The DUF4280 domain-containing protein, a bacterial target, presents a loop-built site with two conflicting demands. Phe29, Phe30, Tyr31, Ile32, Ile37, Leu83 and Ile88 offer greasy, largely aromatic surface that rewards close nonpolar packing, while Lys4, Lys80, Asp81 and Glu112 bring charges of both signs that a binder must pair or avoid. The binder was a nanobody, numbered sequentially along the chain shown. All structures and binding outcomes here were computed from predicted interfaces; none has been measured.

Target sequence: MPQKITEKAVLQCDKGTIETQLTVTSQNFFYIENKAIATERDKEPNINIQPLGLCKLKPFSGGYRPCMPAPLLWKQTAEKDELNGHKILLDTSFCPCATGGTIKVVDKGHKESHELE

Starting nanobody: QVQLVESGGGLVQAGGSLRLSCAASGYIDSIISAGWFRQAPGKEREGVAAMRSIGGQLLYADSVKGRFTISRDKGKNTVYLQMDSLKPEDTATYYCAALSKRRSGKIRIHWGQGTQVTVSS

In silico complex, binder last:
């Protein structure tokens, strides 16, 4: 079952070279482990989504040009759960980049309970 | 499962007060946060006040700071929103919400049905 993600969720672009952490600005009322729950509004470049290193779609002189994130819309968000009128992000959510890559969640930003193991 | 029931809404004149109640039932020990949200016609639902980790940090929207107070009665599993110095712009449907975390780590958001608050000028 997909899990809700928070601030410090780890993002990866299939055309990027490093991972980055999600910053949440869309709401500040509900938290998991003192990290705000992320919504579909958390998609602003250089605010919510930082550069993911270099972009493999922009080759340059034996390497690649820097990632300049251009997130479009988060997809596969929660069907019913929302905060401040915006759907909640899940660890299965993804966000296409206008350059051509796809940004996905590789860590939800909070731990499952280890007490139940 | 967690069930939430709001009460206390109504019609009040500007400058007046109301106290909303949200009674929780079901697996209430799983609740880790509770709060109040509101939605006016034609607007998106917005957060009003929240209590992180029952008895923890209190959070308020800037538009209600100093006028609204969230509190709880731990004996009755009830969360309150005391609304003082009400303004016509506070007119909205008010929803109680709770965040639950089960021992498996699963996180859920629970919503009440809403209660109408109307503030006349």
């Amino acid at each position: 079952m997909p899990q809700k993600i928070t601030e410090k969720a780890v993002l990866q672009c299939d055309k990027g070279t490093i991972e980055t952490q999600l910053t949440v600005t869309s709401q500040n009322f509900f938290y998991i482990e003192n990290k705000a729950i992320a919504t579909e509004r958390d998609k602003e470049p250089n605010i919510n989504i930082q550069p993911l290193g270099l972009c493999k779609l922009k080759p340059f002189s034996g390497g690649y040009r820097p990632c300049m994130p251009a997130p479009l819309l988060w997809k596969q968000t929660a069907e019913k759960d929302e905060l401040n009128g915006h759907k909640i992000l899940l660890d299965t959510s993804f966000c296409p980049c206008a350059t051509g890559g796809t940004i996905k969640v590789v860590d939800k930003g909070h731990k499952e309970s280890h007490e139940l193991e | 499962q967690v069930q939430l029931v709001e009460s206390g809404g109504g019609l009040v004149q500007a400058g007046g007060s109301l106290r909303l109640s949200c009674a929780a039932s079901g697996y209430i020990d799983s609740i880790i946060s509770a709060g109040w949200f509101r939605q006016a016609p034609g607007k998106e639902r917005e957060g009003v006040a929240a209590m992180r980790s029952i008895g923890g940090q209190l959070l308020y929207a800037d538009s209600v700071k100093g006028r609204f107070t969230i509190s709880r009665d731990k004996g009755k599993n009830t969360v309150y929103l005391q609304m003082d110095s009400l303004k016509p712009e506070d007119t909205a449907t008010y929803y109680c919400a709770a965040l639950s975390k089960r021992r498996s780590g699963k996180i859920r958001i629970h919503w009440g049905q809403g209660t109408q608050v109307t503030v006349s000028s």

In the starting model, binder Ala50 and Leu59 packed on target Phe29, Ser33 and Ala97 on Phe30, and Leu99 on Ile37. Ile109 covered Leu83 and Ile88, and Arg52 packed on Tyr31 and hydrogen-bonded to Asn34.

Trial 1 combined A34M/K106D. In CDR1, Ala34 had only grazed target Phe30; in CDR3, Lys106 had lightly touched Gln3. The double mutant ranked better and became the template. Met34 still made slight contact with Phe30, Asp106 now brushed Met1, and binder Arg52 gained a hydrogen bond to the backbone of Asn34. These small changes do not show which mutation mattered.

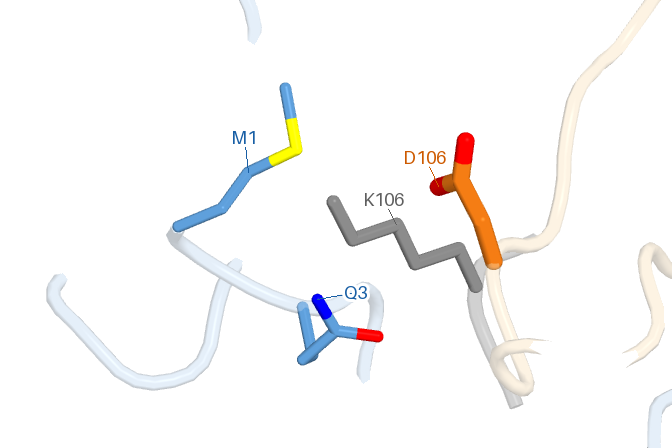
Close-up of K106D near target Met1 and Gln3, with the old side chain in gray, the new one in orange and the target's residues in blue. Only one of the repeated predictions is pictured each time, with dashes for its possible hydrogen bonds; the text counts only contacts that most of the models share.

Trial 2 tested M34V/G55N. Met34 lightly touched target Phe30, and Gly55, in CDR2, had no lasting contact. The pair was predicted to be harmless, with no real gain, so the template stood. Val34 kept the light touch on Phe30, probably because one nonpolar side chain replaced another. Elsewhere, Lys101 gained a hydrogen bond to Ser113 while Arg52 lost its bond to Asn34.

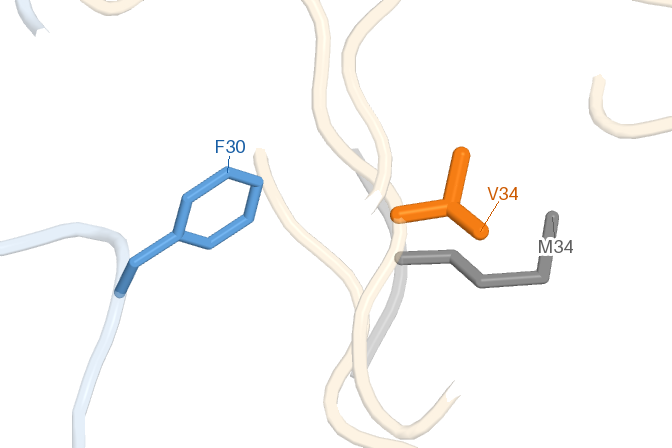
Close-up of M34V beside target Phe30.

Trial 3 paired G35S/A98G, at two positions, in CDR1 and CDR3, that each lay lightly against target Phe30. The predicted effect was strongly negative, and the template was kept. The model gave no trustworthy placement for the variant, so there are no new contacts to interpret. Added bulk at 35 may have been poorly tolerated, but the trial cannot separate the two mutations.

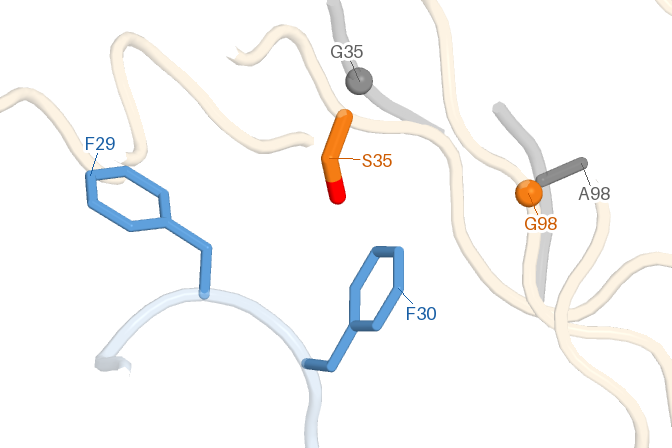
Close-up of G35S and A98G near target Phe29 and Phe30.

Trial 4 introduced I32F/R52N/Q57R/S100A. Ile32 had grazed target Tyr31; Arg52 had packed on Tyr31 and hydrogen-bonded to the backbone of Asn34; Gln57 and Ser100 had no steady contact. The quadruple mutant was expected to be a much stronger binder, and all four mutations entered the template. Phe32 packed on target Ile32 and Glu112, Asn52 kept Tyr31, and Arg57 touched Tyr31 and Asn34. Ser33 gained a hydrogen bond to the backbone of Tyr31, and Leu59 and Leu99 gained packing on Tyr31 and Ile32. The larger nonpolar surface of Phe32 may have contributed, though no mutation was isolated.

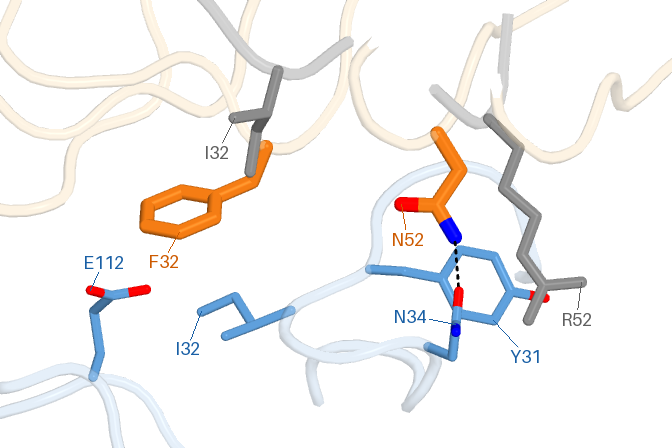
Close-up of I32F and R52N near target Tyr31, Ile32, Asn34 and Glu112.

Trial 5 changed N52S/D106K. Asn52 packed on target Tyr31, and Asp106 packed on Met1. Predicted binding was essentially unchanged, so neither mutation was carried forward. Ser52 only grazed Tyr31, and Lys106 found no steady partner. Neither lost contact appears to have carried much weight in this model.

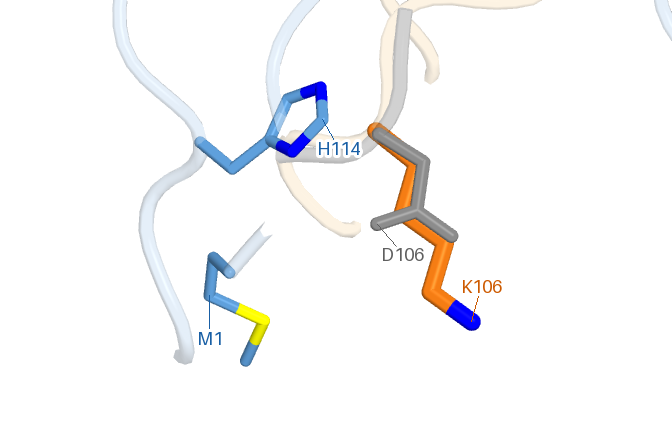
Close-up of D106K near target Met1 and His114.

Trial 6 made F32R/I109M. Phe32 packed on target Ile32 and Glu112; Ile109, late in CDR3, packed on Asp81, Leu83 and Ile88, with a backbone hydrogen bond to Asp81. The variant ranked far worse, leaving the template in place. Arg32 formed a salt bridge with Glu112, and Met109 reached Phe30 but lost Ile88 and the backbone bond. Leu99 also lost Ile32. The new ion pair probably did not repay the lost nonpolar packing.

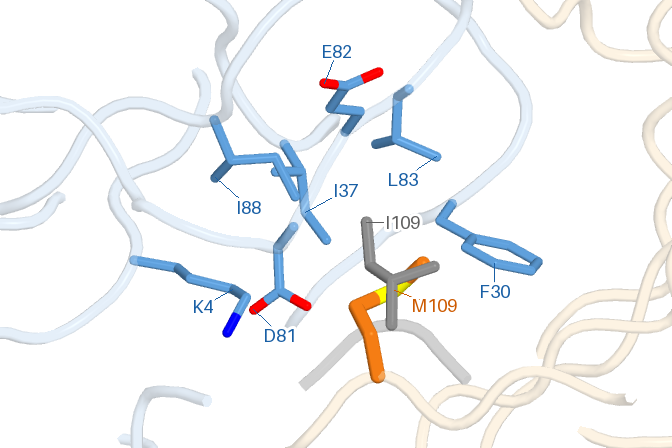
Close-up of I109M near target Phe30, Asp81, Leu83 and Ile88.

Trial 7 joined A50L/G105A. Ala50, in CDR2, packed on target Phe29, while Gly105 touched nothing steadily. This pair was predicted to be very harmful and was dropped. Leu50 covered both Phe29 and Phe30, and Ala105 brushed His114, yet Ile109 lost its packing on Asp81 and Leu83. The extra bulk at 50 may have gained local contact at the expense of the wider fit.

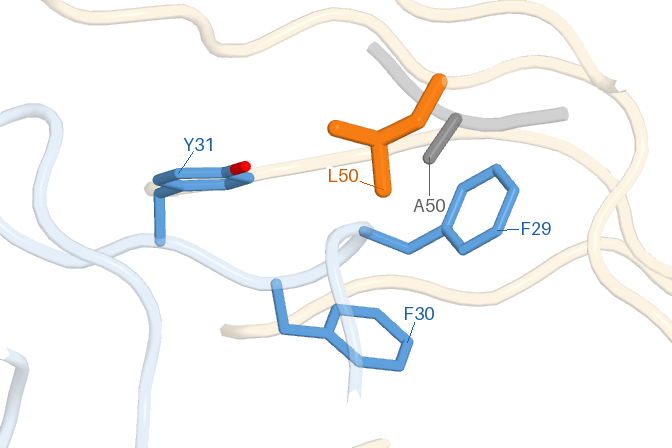
Close-up of A50L near target Phe29, Phe30 and Tyr31.

Trial 8 made R57K/L59Y. Arg57 lightly touched target Tyr31 and Asn34; Leu59 packed on Phe29 and Tyr31. The double mutant was expected to be a weaker binder, and the template did not change. Lys57 packed on Tyr31, but Tyr59 shifted to Asn28 and Phe29, and Asn52 lost Tyr31. A larger, more polar ring seems a poor substitute for Leu59, although Lys57 could share the blame.

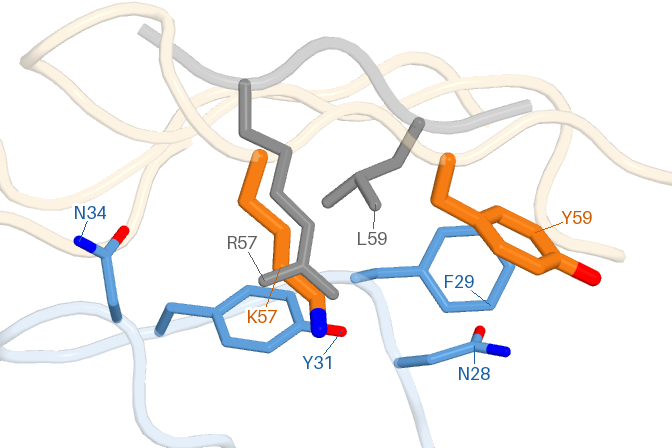
Close-up of R57K and L59Y near target Asn28, Phe29, Tyr31 and Asn34.

Trial 9 brought together S33M/G35P/A50W/A97S. Ser33 packed on target Phe30 and hydrogen-bonded to the backbone of Tyr31; Gly35 grazed Phe30; Ala50 and Ala97 packed on Phe29 and Phe30, respectively. The set ranked far worse and was discarded. Met33 and Trp50 gained contacts across Asn28, Phe29, Phe30 and Tyr31, but Leu59 lost both Phe29 and Tyr31, and Phe32 lost Ile32. The added bulk probably displaced useful neighbors.

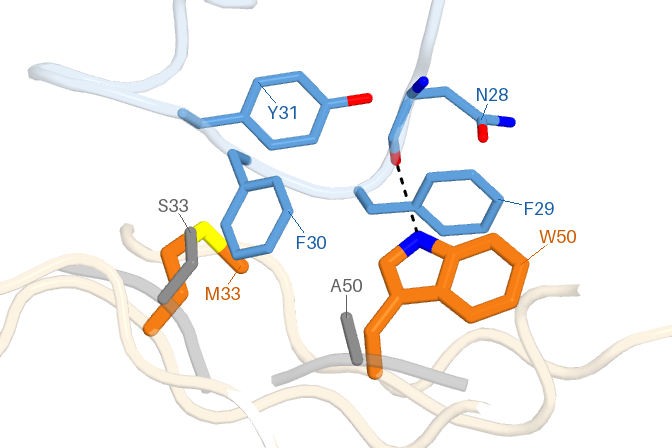
Close-up of S33M and A50W near target Asn28, Phe29, Phe30 and Tyr31.

Trial 10 tested A50W/N52Q/R57I/L99S. Ala50 packed on target Phe29, Asn52 packed on Tyr31, Arg57 lightly touched Tyr31 and Asn34, and Leu99 packed on Phe30, Ile32 and Ile37. A large negative effect was predicted, so the template was retained. No reliable placement emerged. Replacing greasy Leu99 with small, polar Ser is a plausible weakness, but four mutations came together.

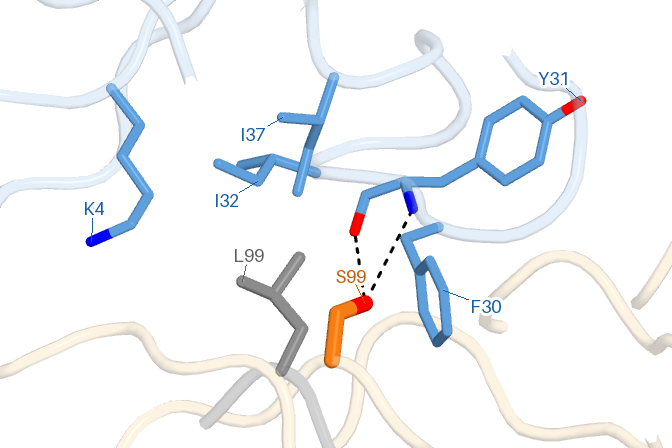
Close-up of L99S near target Phe30, Ile32 and Ile37.

Trial 11 made F32Y/N52W/A98Y/I109K. Phe32 packed on target Ile32 and Glu112, Asn52 on Tyr31, and Ile109 on Asp81, Leu83 and Ile88; Ala98 merely touched Phe30. The combination was predicted to be very harmful, and none of it was kept. Again the model could not settle on a dependable interface. A charged Lys109 would suit Leu83 and Ile88 poorly, a likely but unproven part of the problem.

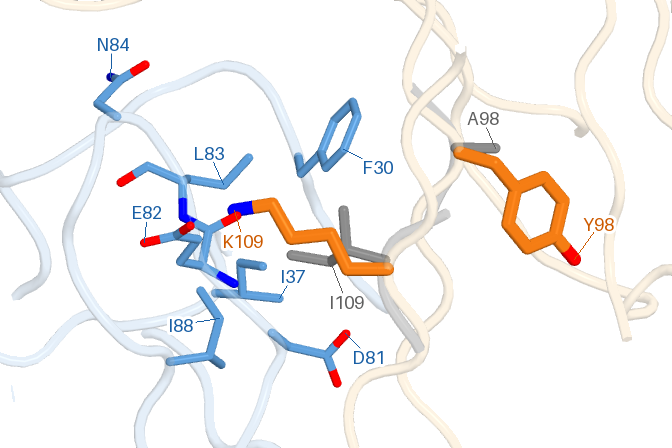
Close-up of A98Y and I109K, laid onto the earlier design's pose, near target Phe30, Asp81, Leu83 and Ile88.

Trial 12 changed N52I/A98I/R108H/I109E. Asn52 packed on target Tyr31, Ala98 lightly met Phe30, Arg108 formed a salt bridge with Asp81 despite lying near like-charged Lys4, and Ile109 packed on Asp81, Leu83 and Ile88. The variant was expected to be a much weaker binder and left the template unaltered. Ile52 kept Tyr31 and Ile98 still brushed Phe30, but His108 had only a hydrogen bond to Asp81, and Glu109 kept only Leu83. Putting a charge where Ile109 met nonpolar residues probably hurt.

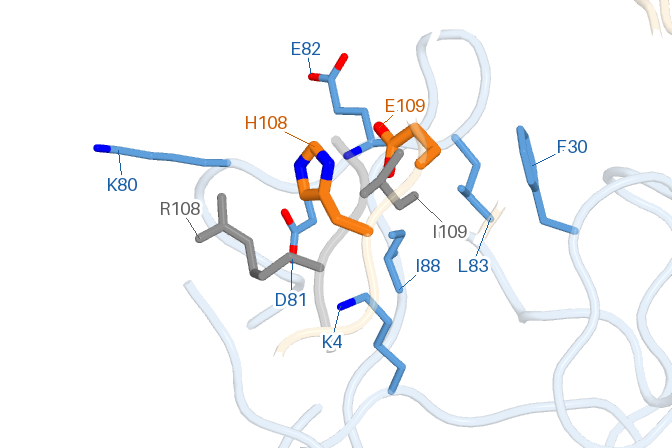
Close-up of R108H and I109E near target Lys4, Asp81, Leu83 and Ile88.

Trial 13 combined L59K/K101D/S104H/D106L. Leu59 packed on target Phe29 and Tyr31, Lys101 grazed Glu112, Ser104 had no steady contact, and Asp106 packed on Met1. It ranked worse, and the template remained. Lys59 packed on Asn28 and Phe29 but lost Tyr31, as did Asn52; Leu106 stayed on Met1. Charged Lys59 was probably less suited than Leu to this aromatic surface.

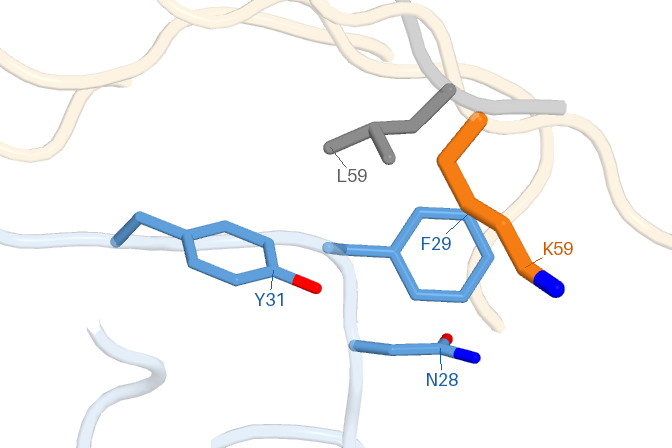
Close-up of L59K near target Asn28, Phe29 and Tyr31.

Trial 14 paired L59Y/L99P. Leu59 packed on target Phe29 and Tyr31; Leu99 packed on Phe30, Ile32 and Ile37. The predicted effect was strongly negative, so both leucines stayed in the template. Tyr59 lost Tyr31, Pro99 lost Ile32, and binder Phe37 and Trp111 both lost Leu83. Reduced nonpolar coverage is the likely reason.

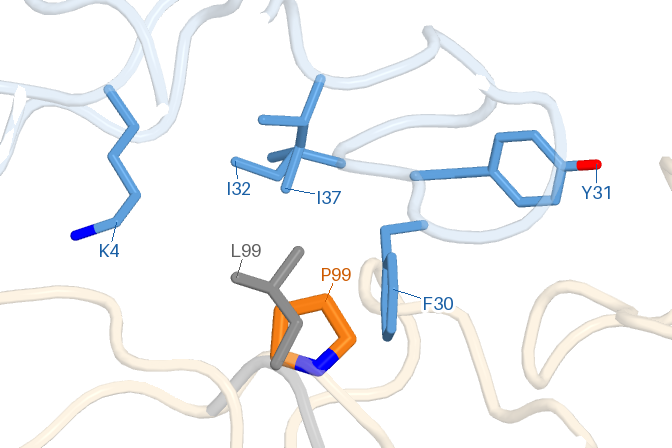
Close-up of L99P near target Phe30, Ile32 and Ile37.

Trial 15 made F32G/S33H. Phe32 packed on target Ile32 and Glu112, while Ser33 packed on Phe30 and hydrogen-bonded to the backbone of Tyr31. The pair was predicted to be harmful and was not adopted. His33 packed on Phe30, Tyr31 and Glu117, but Gly32 only skimmed Leu116 and Glu117. Gly32 has no side chain to replace the ring's packing, a probable cost.

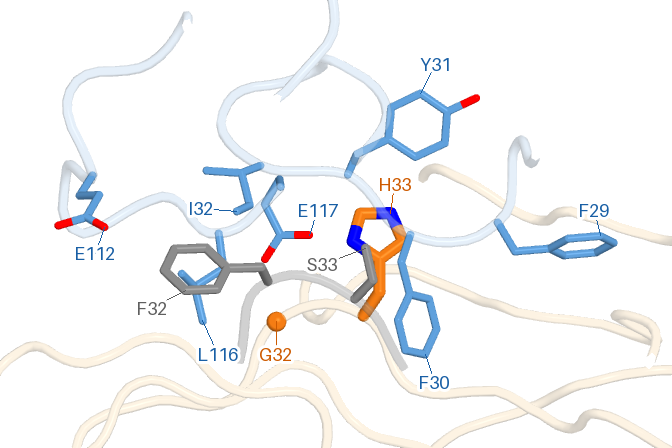
Close-up of F32G and S33H near target Phe30, Tyr31, Ile32, Glu112 and Glu117.

Trial 16 tested M34R/A50V/A98E/D106R. Met34 and Ala98 lightly touched target Phe30, Ala50 packed on Phe29, and Asp106 packed on Met1. The variant was expected to be a weaker binder, and the template was unchanged. Arg34 lost its contact; Val50 packed on Phe29 and Phe30; Glu98 still grazed Phe30; Arg106 stayed on Met1. Ala97 lost Phe30 and Ile109 lost Leu83. Charges introduced near Phe30 may have been unfavorable.

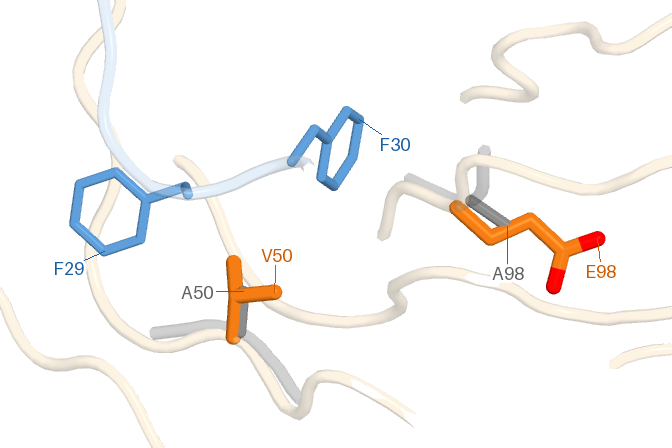
Close-up of A50V and A98E near target Phe29 and Phe30.

Trial 17 introduced F32W/S33T/M34N/G105R. Phe32 packed on target Ile32 and Glu112, Ser33 packed on Phe30 and hydrogen-bonded to the backbone of Tyr31, Met34 grazed Phe30, and Gly105 was unengaged. The set ranked far worse, and the template was retained. Trp32 kept both of Phe32's partners, so its listed contacts do not explain the drop. Thr33 kept Phe30 but lost the hydrogen bond, a possible contributor; Asn34 lost its touch, and Arg105 only brushed Met1 and Gln3.

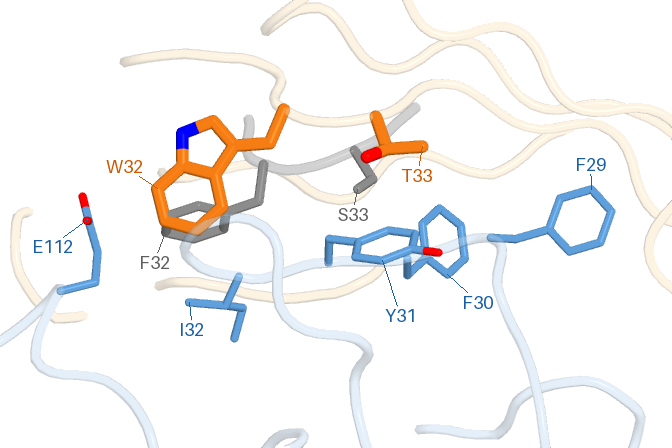
Close-up of F32W and S33T near target Phe30, Tyr31, Ile32 and Glu112.

Trial 18 made N52T/R102D. Asn52 packed on target Tyr31; Arg102, in CDR3, had no steady contact. The double mutant was predicted to be helpful, and both mutations entered the template. Thr52 kept Tyr31, and Asp102 remained without a steady partner. Elsewhere, Ala50 gained Phe30 and Asp106 gained a salt bridge with Lys4. That pairing of opposite charges may have helped, but the individual contributions remain unresolved.

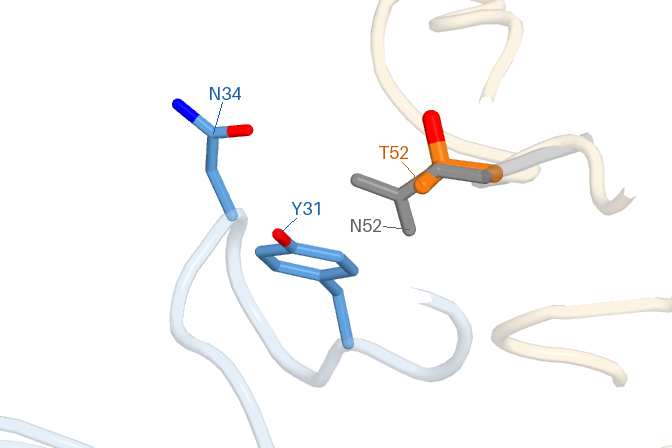
Close-up of N52T near target Tyr31 and Asn34.

Trial 19 changed A50G/R57L. Ala50 now packed on target Phe29 and Phe30, and Arg57 on Tyr31. The variant ranked worse, so the template survived. Gly50 barely reached Phe29, Leu57 had no steady contact, and Ser33 lost Phe30. Removing Ala50's small nonpolar side chain probably weakened the aromatic packing.

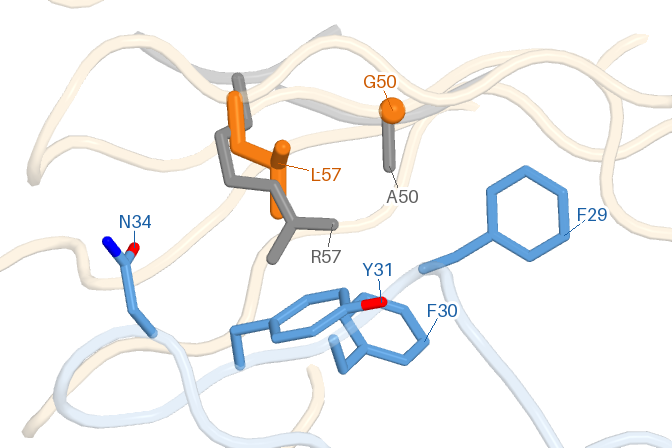
Close-up of A50G and R57L near target Phe29, Phe30, Tyr31 and Asn34.

The overall best was therefore the design from trial 18, predicted to be far better than the start. It carried I32F, A34M, R52T, Q57R, S100A, R102D and K106D.

Best design: QVQLVESGGGLVQAGGSLRLSCAASGYIDSIFSMGWFRQAPGKEREGVAAMTSIGGRLLYADSVKGRFTISRDKGKNTVYLQMDSLKPEDTATYYCAALAKDRSGDIRIHWGQGTQVTVSS

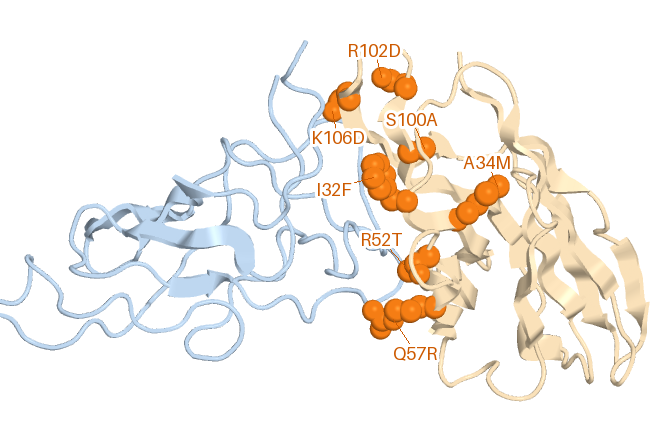
The whole final complex, with the target in pale blue, the binder in pale orange and the side chains that differ from the start as orange spheres.

For this target, the predictions favor a nonpolar core with charges confined to its edges. Leu59 and Leu99 covered the stretch from Phe29 to Ile32 together with Ile37, and every replacement tried at either position sat in a weaker variant. Ile109 likewise suited Leu83 and Ile88; Met, Lys and Glu there all appeared in much weaker combinations. Phe32 is the favored aromatic for Ile32 and Glu112, whereas Arg, Gly, Tyr and Trp came with losses. None of these positions was tested alone, so the size of each contribution remains uncertain.

Size also mattered. Ala50 is best kept small but not reduced to Gly, since Leu, Val, Trp and Gly all accompanied worse predictions. Gly35 and Ala98 are safest unchanged, and Ser33 is worth keeping for its packing on Phe30 and hydrogen bond to Tyr31. Position 52 was more permissive: Asn, Ser and Thr were all compatible with good predictions, and Thr belongs to the best design.

At the charged edges, Arg108 suits Asp81, Lys101 can pair with Glu112, and Asp106 can pair with Lys4, although changing Asp106 to Lys alongside N52S made little difference. Arg57 is the favored partner for Tyr31, with the same caution about combined mutations. What the predictions advise against is trading greasy contacts for charge, or adding bulk near Phe29 and Phe30 simply to gain local contact.